# Minibinder mutations against a Thoeris ThsB TIR-like domain

A phenylalanine in a loop, just ahead of a helix, is the landmark of this site on the Thoeris protein ThsB TIR-like domain-containing protein from Pseudomonadota. The structures and binding effects described here come from a prediction model, so they are plausible estimates and have not been measured.

Target sequence: MAGTFAILIGQDTRSKHKYVRWEMEVAIEKKCRIIGINIDKSRCVVDATCPPIIRNIGAIFVPFSPKIVAYALENYKMQPNDDYHYKDEVYKRLGYT

Starting binder, 85 residues: NRLANIRFGLGDHAEASSMLLLLVAELAKRSRRKDEGTRNTYRSIVEAADRGIRRLDEAGDNSPTGRRSRRLFRRARDIAREQLA

Structure prediction before any mutation:
């Protein structure tokens, strides 16, 4: 049964520590829902930091913010391809500018 | 079920411990009833916090940052356990 994998994405995540890379590989193999959390608070995927293996597989990318992460955990449905992010109206509804 | 089995990839321990604590506090504040998805999220926070503490212990990380990260992981775990009780 597929689950959810939520990962913190920072400067070193692309070339990162063996445990995190292996966890991403397992999550992809199990067809988990993938939520990428940008430590720099970017609302969208960041080419410079995002691990390539989670690109274009239907993951959503969100900022390092507990309200947005909780919203994604409750609402995001995994897609078959592309890179996703929430539109500005979601942020406004949750109290962000 | 997208909420059934949640796993947090930890990355940097200082950032991960802060995120887990902020997330668990936000979830607890929402006052949602304990549906299965919410309970699974709390269980996943407990599991992630335990992993973070174990990895710091295995690395022998007794730096100020490592000690703070353990404290935050423990606090996040305690809050999640209270919600599961």
């Amino acid at each position: 049964m597929a689950g959810t994998f939520a990962i913190l994405i920072g400067q070193d995540t692309r070339s990162k520590h063996k445990y995190v890379r292996w966890e991403m590989e397992v999550a992809i193999e199990k067809k988990c829902r993938i939520i990428g959390i940008n430590i720099d608070k970017s609302r969208c995927v960041v080419d410079a930091t995002c691990p390539p293996i989670i690109r274009n597989i239907g993951a959503i990318f969100v900022p390092f913010s507990p309200k947005i992460v909780a919203y994604a955990l409750e609402n995001y449905k995994m897609q078959p391809n592309d890179d996703y992010h929430y539109k500005d109206e979601v942020y406004k509804r949750l109290g962000y500018t | 079920n997208r909420l059934a089995n949640i796993r947090f990839g930890l990355g940097d321990h200082a950032e991960a411990s802060s995120m887990l604590l902020l997330l668990v506090a936000e979830l607890a504040k929402r006052s949602r009833r304990k549906d299965e998805g919410t309970r699974n999220t709390y269980r996943s926070i407990v599991e992630a916090a335990d992993r973070g503490i174990r990895r710091l212990d295995e690395a022998g990380d007794n730096s100020p940052t490592g000690r703070r990260s353990r404290r935050l992981f423990r606090r996040a775990r305690d809050i999640a356990r209270e919600q599961l009780a």

The phenylalanine is target F64. In the starting design, the binder's first helix lays M19 against target L8, F64 and V69, and L23 against target V69 and A70. Binder N5, R7 and G9 pair through their backbones with the target strand at T4 and A6. Binder R7, R51 and R55 form salt bridges with target E23, and binder R30 forms one with target E74.

## 1. F8V

Predicted affinity is much lower with F8V. In the binder's strand, F8 packs on target A6, whereas valine touches target L8. Backbone hydrogen bonds from binder R7 to target T4 and from binder G9 to target A6 disappear, as does the R51 salt bridge. Valine generally suits strands, so the likelier problem is that it lacks the bulk to hold this one in place.

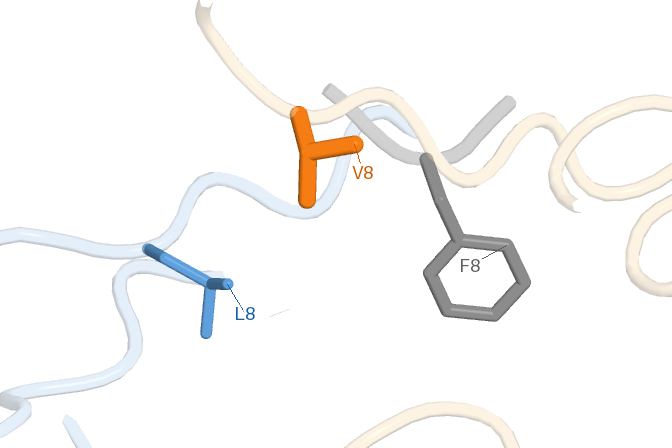
F8V near target L8, with the old binder laid onto the new pose, the old side chain gray, the new one orange and target residues blue. Each close-up shows one of several predicted models, with close polar atoms joined by dashes; some don't hold up in repeat predictions, and the text doesn't count them.

## 2. M19L and K34V

This pair is predicted to be neutral. Leucine at binder position 19 keeps methionine's contacts with target L8 and F64 and trades V69 for I37, suggesting that either hydrophobic side chain can serve this patch. Binder loop position 34 has no lasting target contact before or after. Neither mutation is kept.

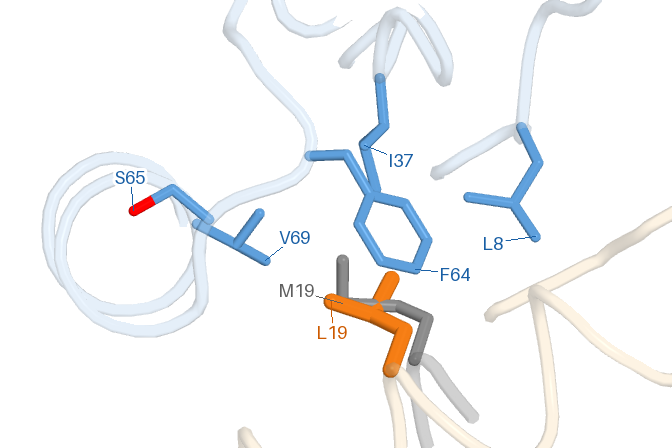
M19L among target L8, I37, F64, S65 and V69.

## 3. L23W and E26D

Together, these mutations in the binder's first helix are predicted to destabilize the complex. Tryptophan keeps target V69 but leaves A70 for F64 and P66, while the shorter aspartate keeps target P66 and loses K67. The pose shifts, taking binder M19 off target L8 and bringing binder D12 near the like-charged target D12. The large ring may be displacing the helix, although its effect cannot be separated from that of E26D.

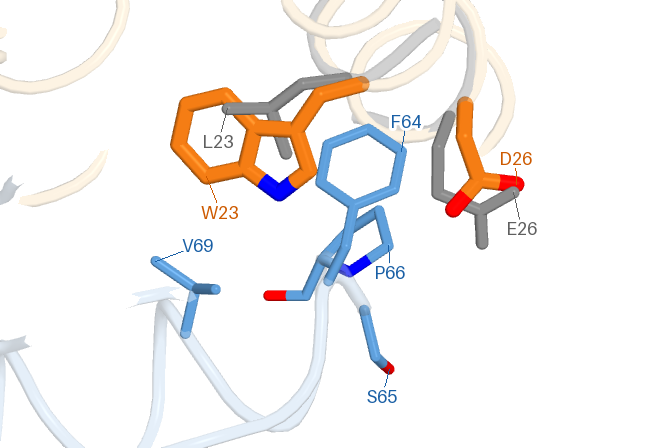
L23W and E26D with target F64, S65, P66 and V69, the old binder overlaid on the new pose.

## 4. M19A

Predicted affinity decreases with M19A. Alanine touches target I39 and F64 but no longer reaches L8 or V69, and binder L23 also loses target V69. New contacts elsewhere, including a backbone hydrogen bond from binder G9 to target L8, do not compensate. A methyl group is probably too small for a patch that methionine and leucine both cover.

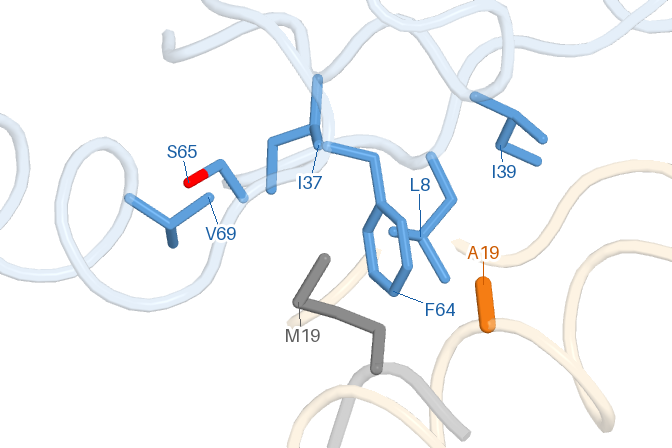
M19A with target L8, I37, I39, F64, S65 and V69.

## 5. R7Q

R7Q is predicted to be deleterious. Glutamine preserves this binder strand position's backbone bonds to target T4 and A6 and its packing on F5. Only the salt bridge to target E23 goes, which suggests that the positive charge contributes beyond the strand pairing.

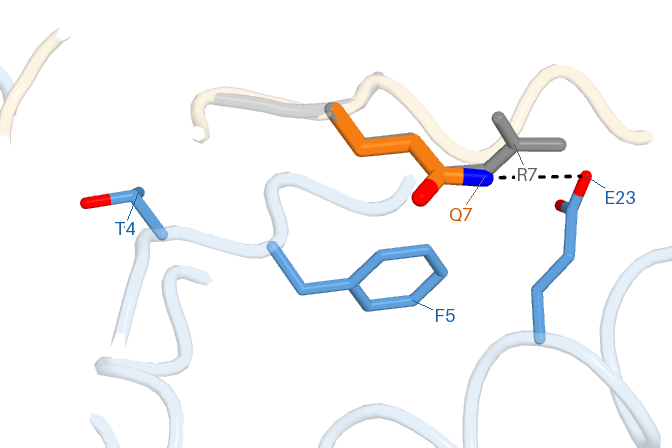
R7Q beside target T4, F5 and E23.

## 6. L3I

L3I is predicted to be harmful. In the binder's N-terminal loop, leucine packs on target L73, while isoleucine finds no stable contact. Neighboring binder R2 also loses its backbone hydrogen bond to target T4. The two side chains are equally large, so branching close to the backbone may be what fits poorly.

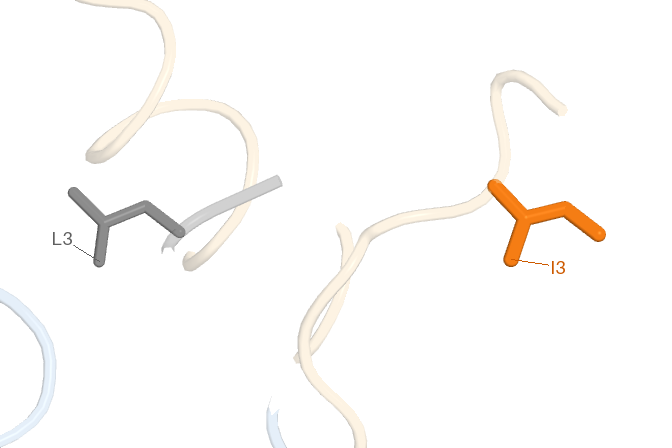
L3I with the old binder laid onto the new pose and no target residue close enough to draw.

## 7. F8K

Predicted affinity falls sharply with F8K. The model cannot place this variant reliably, so its contacts are unknown. A charged, flexible side chain is plausibly a poor substitute for the ring that lies on target A6. Like valine, lysine removes the broad aromatic surface from the binder's strand.

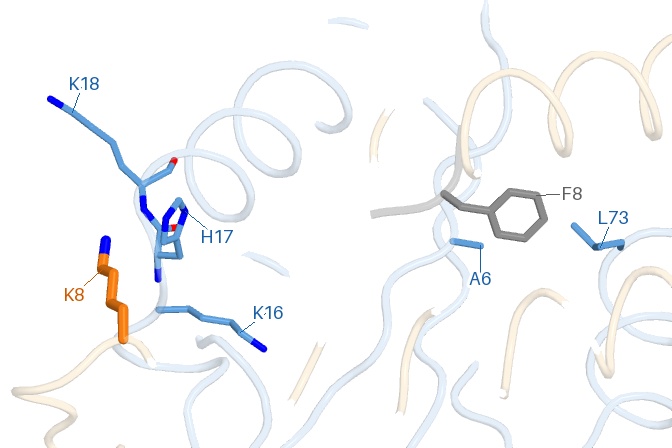
F8K laid onto the earlier design's pose, with target A6, K16, H17, K18 and L73.

## 8. R30W and R55V

This pair is predicted to destabilize the complex severely. At binder position 30 in the first helix, tryptophan packs on target A70 in place of the salt bridge to target E74. Valine at position 55 in the second helix gives up both target Y19 and the salt bridge to E23. Removing positive partners from these glutamates is a reasonable explanation, but neither mutation is tested alone.

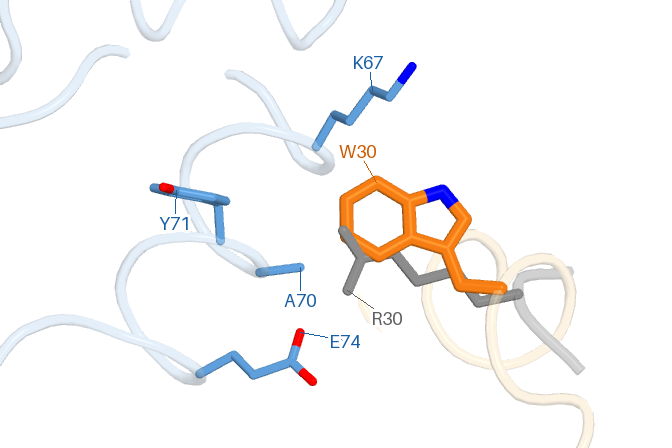
R30W near target K67, A70, Y71 and E74.

## 9. N1S and S31T

Predicted affinity is higher with N1S and S31T. Binder N1 only grazes target M1, and serine has no persistent contact there. Position 31, in the binder's first helix, has none with either side chain. Binder L3 gains packing on target E74, but the contacts do not show which mutation matters or why. Both are carried forward in the best design so far.

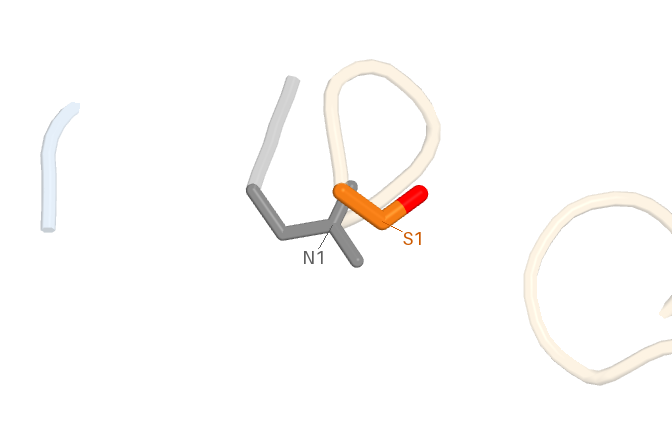
N1S with the old binder overlaid on the new pose and no target residue within drawing range.

## 10. R2L and M19E

Combining R2L with M19E is predicted to be strongly deleterious. In the best design so far, binder R2 lies against target R33, N75 and K77, and binder M19 against target L8 and F64. The variant has no dependable pose to compare with these. Glutamate on that hydrophobic patch is the natural suspect, since burying a charge is costly, though both mutations are present.

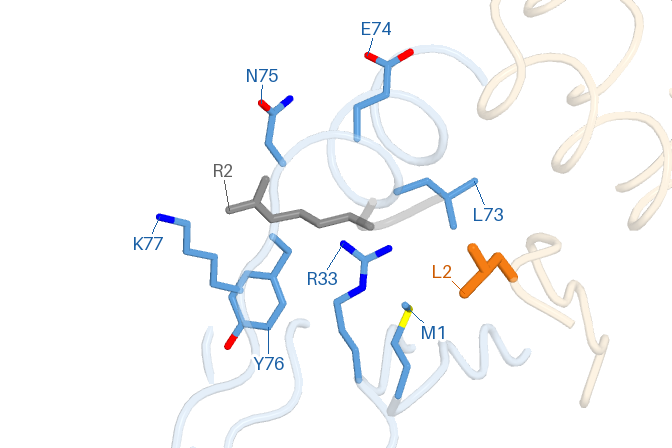
R2L laid onto the earlier design's pose, with target M1, R33, L73, E74, N75, Y76 and K77.

## 11. R2L and N40E

Paired with N40E, R2L is predicted to be beneficial. Leucine keeps the binder loop's backbone hydrogen bond to target R33 and its packing on R33, N75 and K77, without placing a positive charge beside two basic residues. Position 40, in the binder's second helix, has no sustained target contact either way.

Relief of charge repulsion is a plausible reason, although N40E may contribute. The result also points further toward M19E as the liability in design 10. R2L and N40E both join the best design so far.

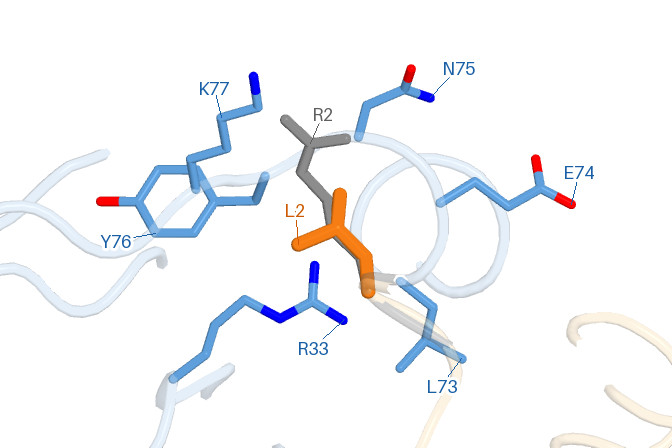
R2L among target R33, L73, E74, N75, Y76 and K77.

## 12. R32V

R32V lowers predicted affinity greatly. Neither side chain at this binder loop position holds a contact with the target. Elsewhere, binder L23 gains target L73 and binder L2 loses target K77. These small changes do not explain so large an effect, which might instead involve the binder's own loop conformation or charge.

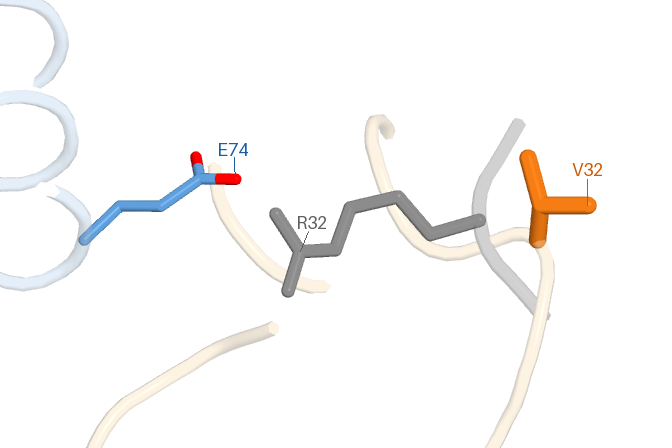
R32V near target E74.

## 13. L10D and L22I

These two mutations are predicted to be very harmful. Binder L10, in the loop after the strand, brushes target L8, whereas aspartate makes glancing contact with target D12 and Y19. Isoleucine at helix position 22 still packs on target P66, and binder L2 loses its packing on target R33. Trading a hydrophobic residue for an acid near another acid could be responsible, as could isoleucine's weaker preference for helices.

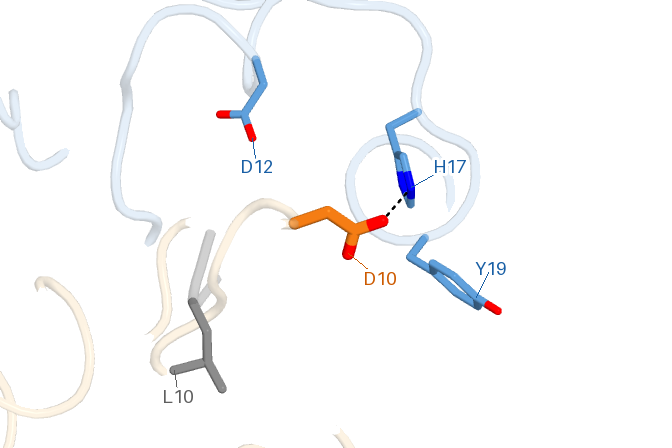
L10D with target D12, H17 and Y19, the old binder laid onto the new pose.

## 14. A14P

A14P is predicted to stabilize the complex. Position 14 begins the binder's first helix and has no steady hold on the target as either residue, yet the pose shifts. Binder L10 and A16 now pack on target L8, and binder H13 on target I39. Meanwhile, binder L3 and I6 leave target L73, and binder L2 leaves target K77.

Proline is well suited to a helix's first turn and may fix the adjoining loop in a shape that fits around target L8. The mutation is retained in the best design so far.

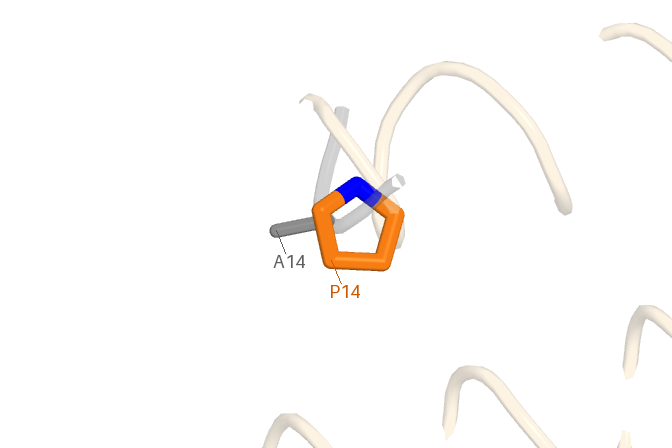
A14P, with no target residue near enough to be drawn.

## 15. L3A and R55H

Predicted affinity is far lower with L3A and R55H. Alanine gives up binder L3's packing on target E74 and only skims target R33 and L73. Binder R55 has no regular target contact by now, while histidine packs on target Y19.

The pose moves, giving binder I6 and F8 new contacts but detaching binder L2 from target R33 and N75. A side chain too small to anchor the N-terminal loop would fit this picture, though R55H may share the responsibility.

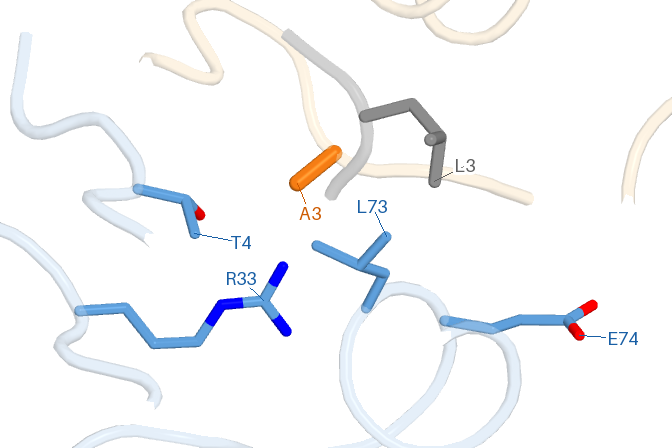
L3A with target T4, R33, L73 and E74.

## 16. R55K

R55K is predicted to be harmless, with no clear gain. The positive charge on the binder's second helix is conserved, and neither side chain engages the target consistently in this pose. Arginine stays.

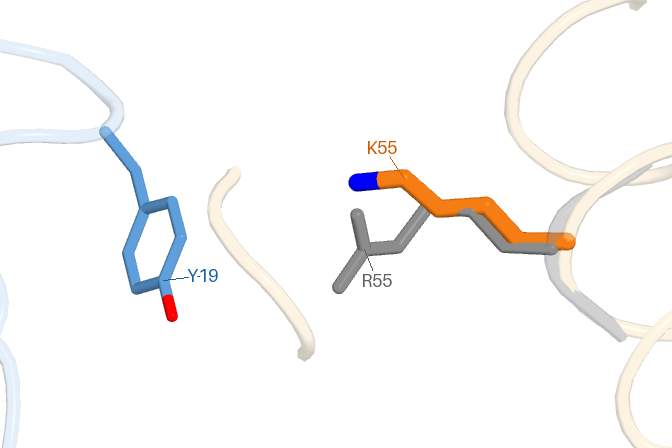
R55K near target Y19.

## 17. L3Y

Predicted affinity is essentially unchanged by L3Y. Tyrosine keeps the packing on target E74, hydrogen bonds to it and also reaches target L73. However, binder L2 loses its backbone bond to target R33 and its packing on R33 and N75. The gains and losses may cancel, and leucine is kept.

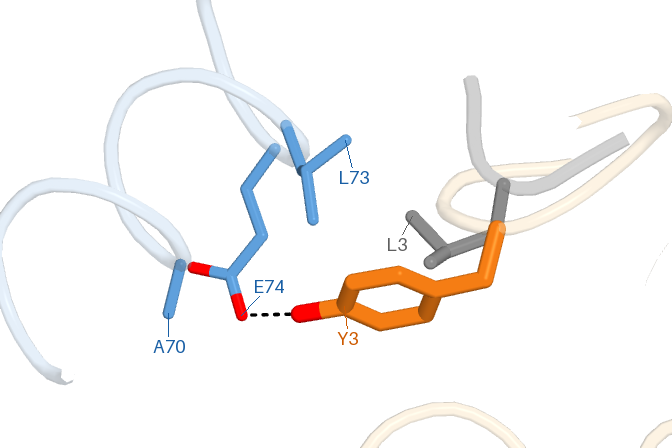
L3Y beside target A70, L73 and E74.

## The resulting binder

The best design overall is design 14, which carries N1S, R2L, A14P, S31T and N40E. Its predicted affinity is far higher than that of the starting binder, and its interface is modelled with confidence.

Final sequence: SLLANIRFGLGDHPEASSMLLLLVAELAKRTRRKDEGTRETYRSIVEAADRGIRRLDEAGDNSPTGRRSRRLFRRARDIAREQLA

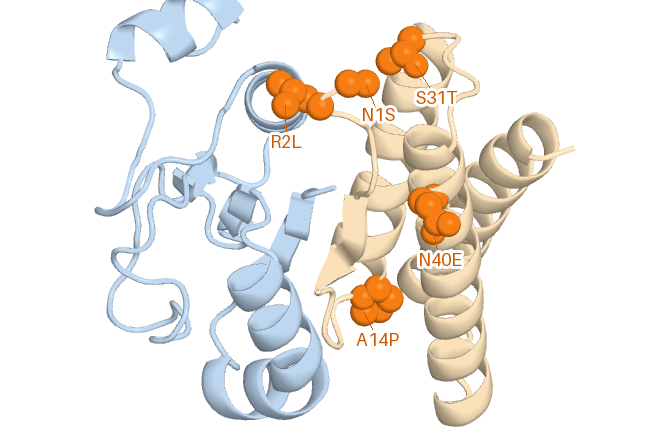
The whole final complex, with the target pale blue, the binder pale orange and the side chains that differ from the start as orange spheres.

## What this target wants

The predictions favor a paired strand beside a hydrophobic helix face. In the final model, the backbones of binder N5, R7 and G9 bond to the target strand at T4, A6 and L8. Binder L10, A16 and L20 gather on target L8, while A16 and M19 cover target F64. Binder H13 meets target I39, L20 meets I37, L23 meets P66 and V69, and L27 meets A70.

Binder position 19 appears to need a sizeable hydrophobic side chain, methionine or leucine, rather than alanine or an acid. Phenylalanine is favored at 8 and arginine at 7, although both were tested only in the starting design, and neither side chain has a steady target contact in the final one. Proline is favored at 14. Leucine or tyrosine suits position 3, and an uncharged residue at 2 seems to suit the basic surface at target R33.

The predictions argue against valine or lysine at binder position 8, isoleucine at 3 and valine at 32, even though that last position has no steady target contact. Alanine at 3, aspartate at 10, tryptophan at 23 and removing the arginines at 30 and 55 together also look risky, but the evidence for these comes only from paired mutations.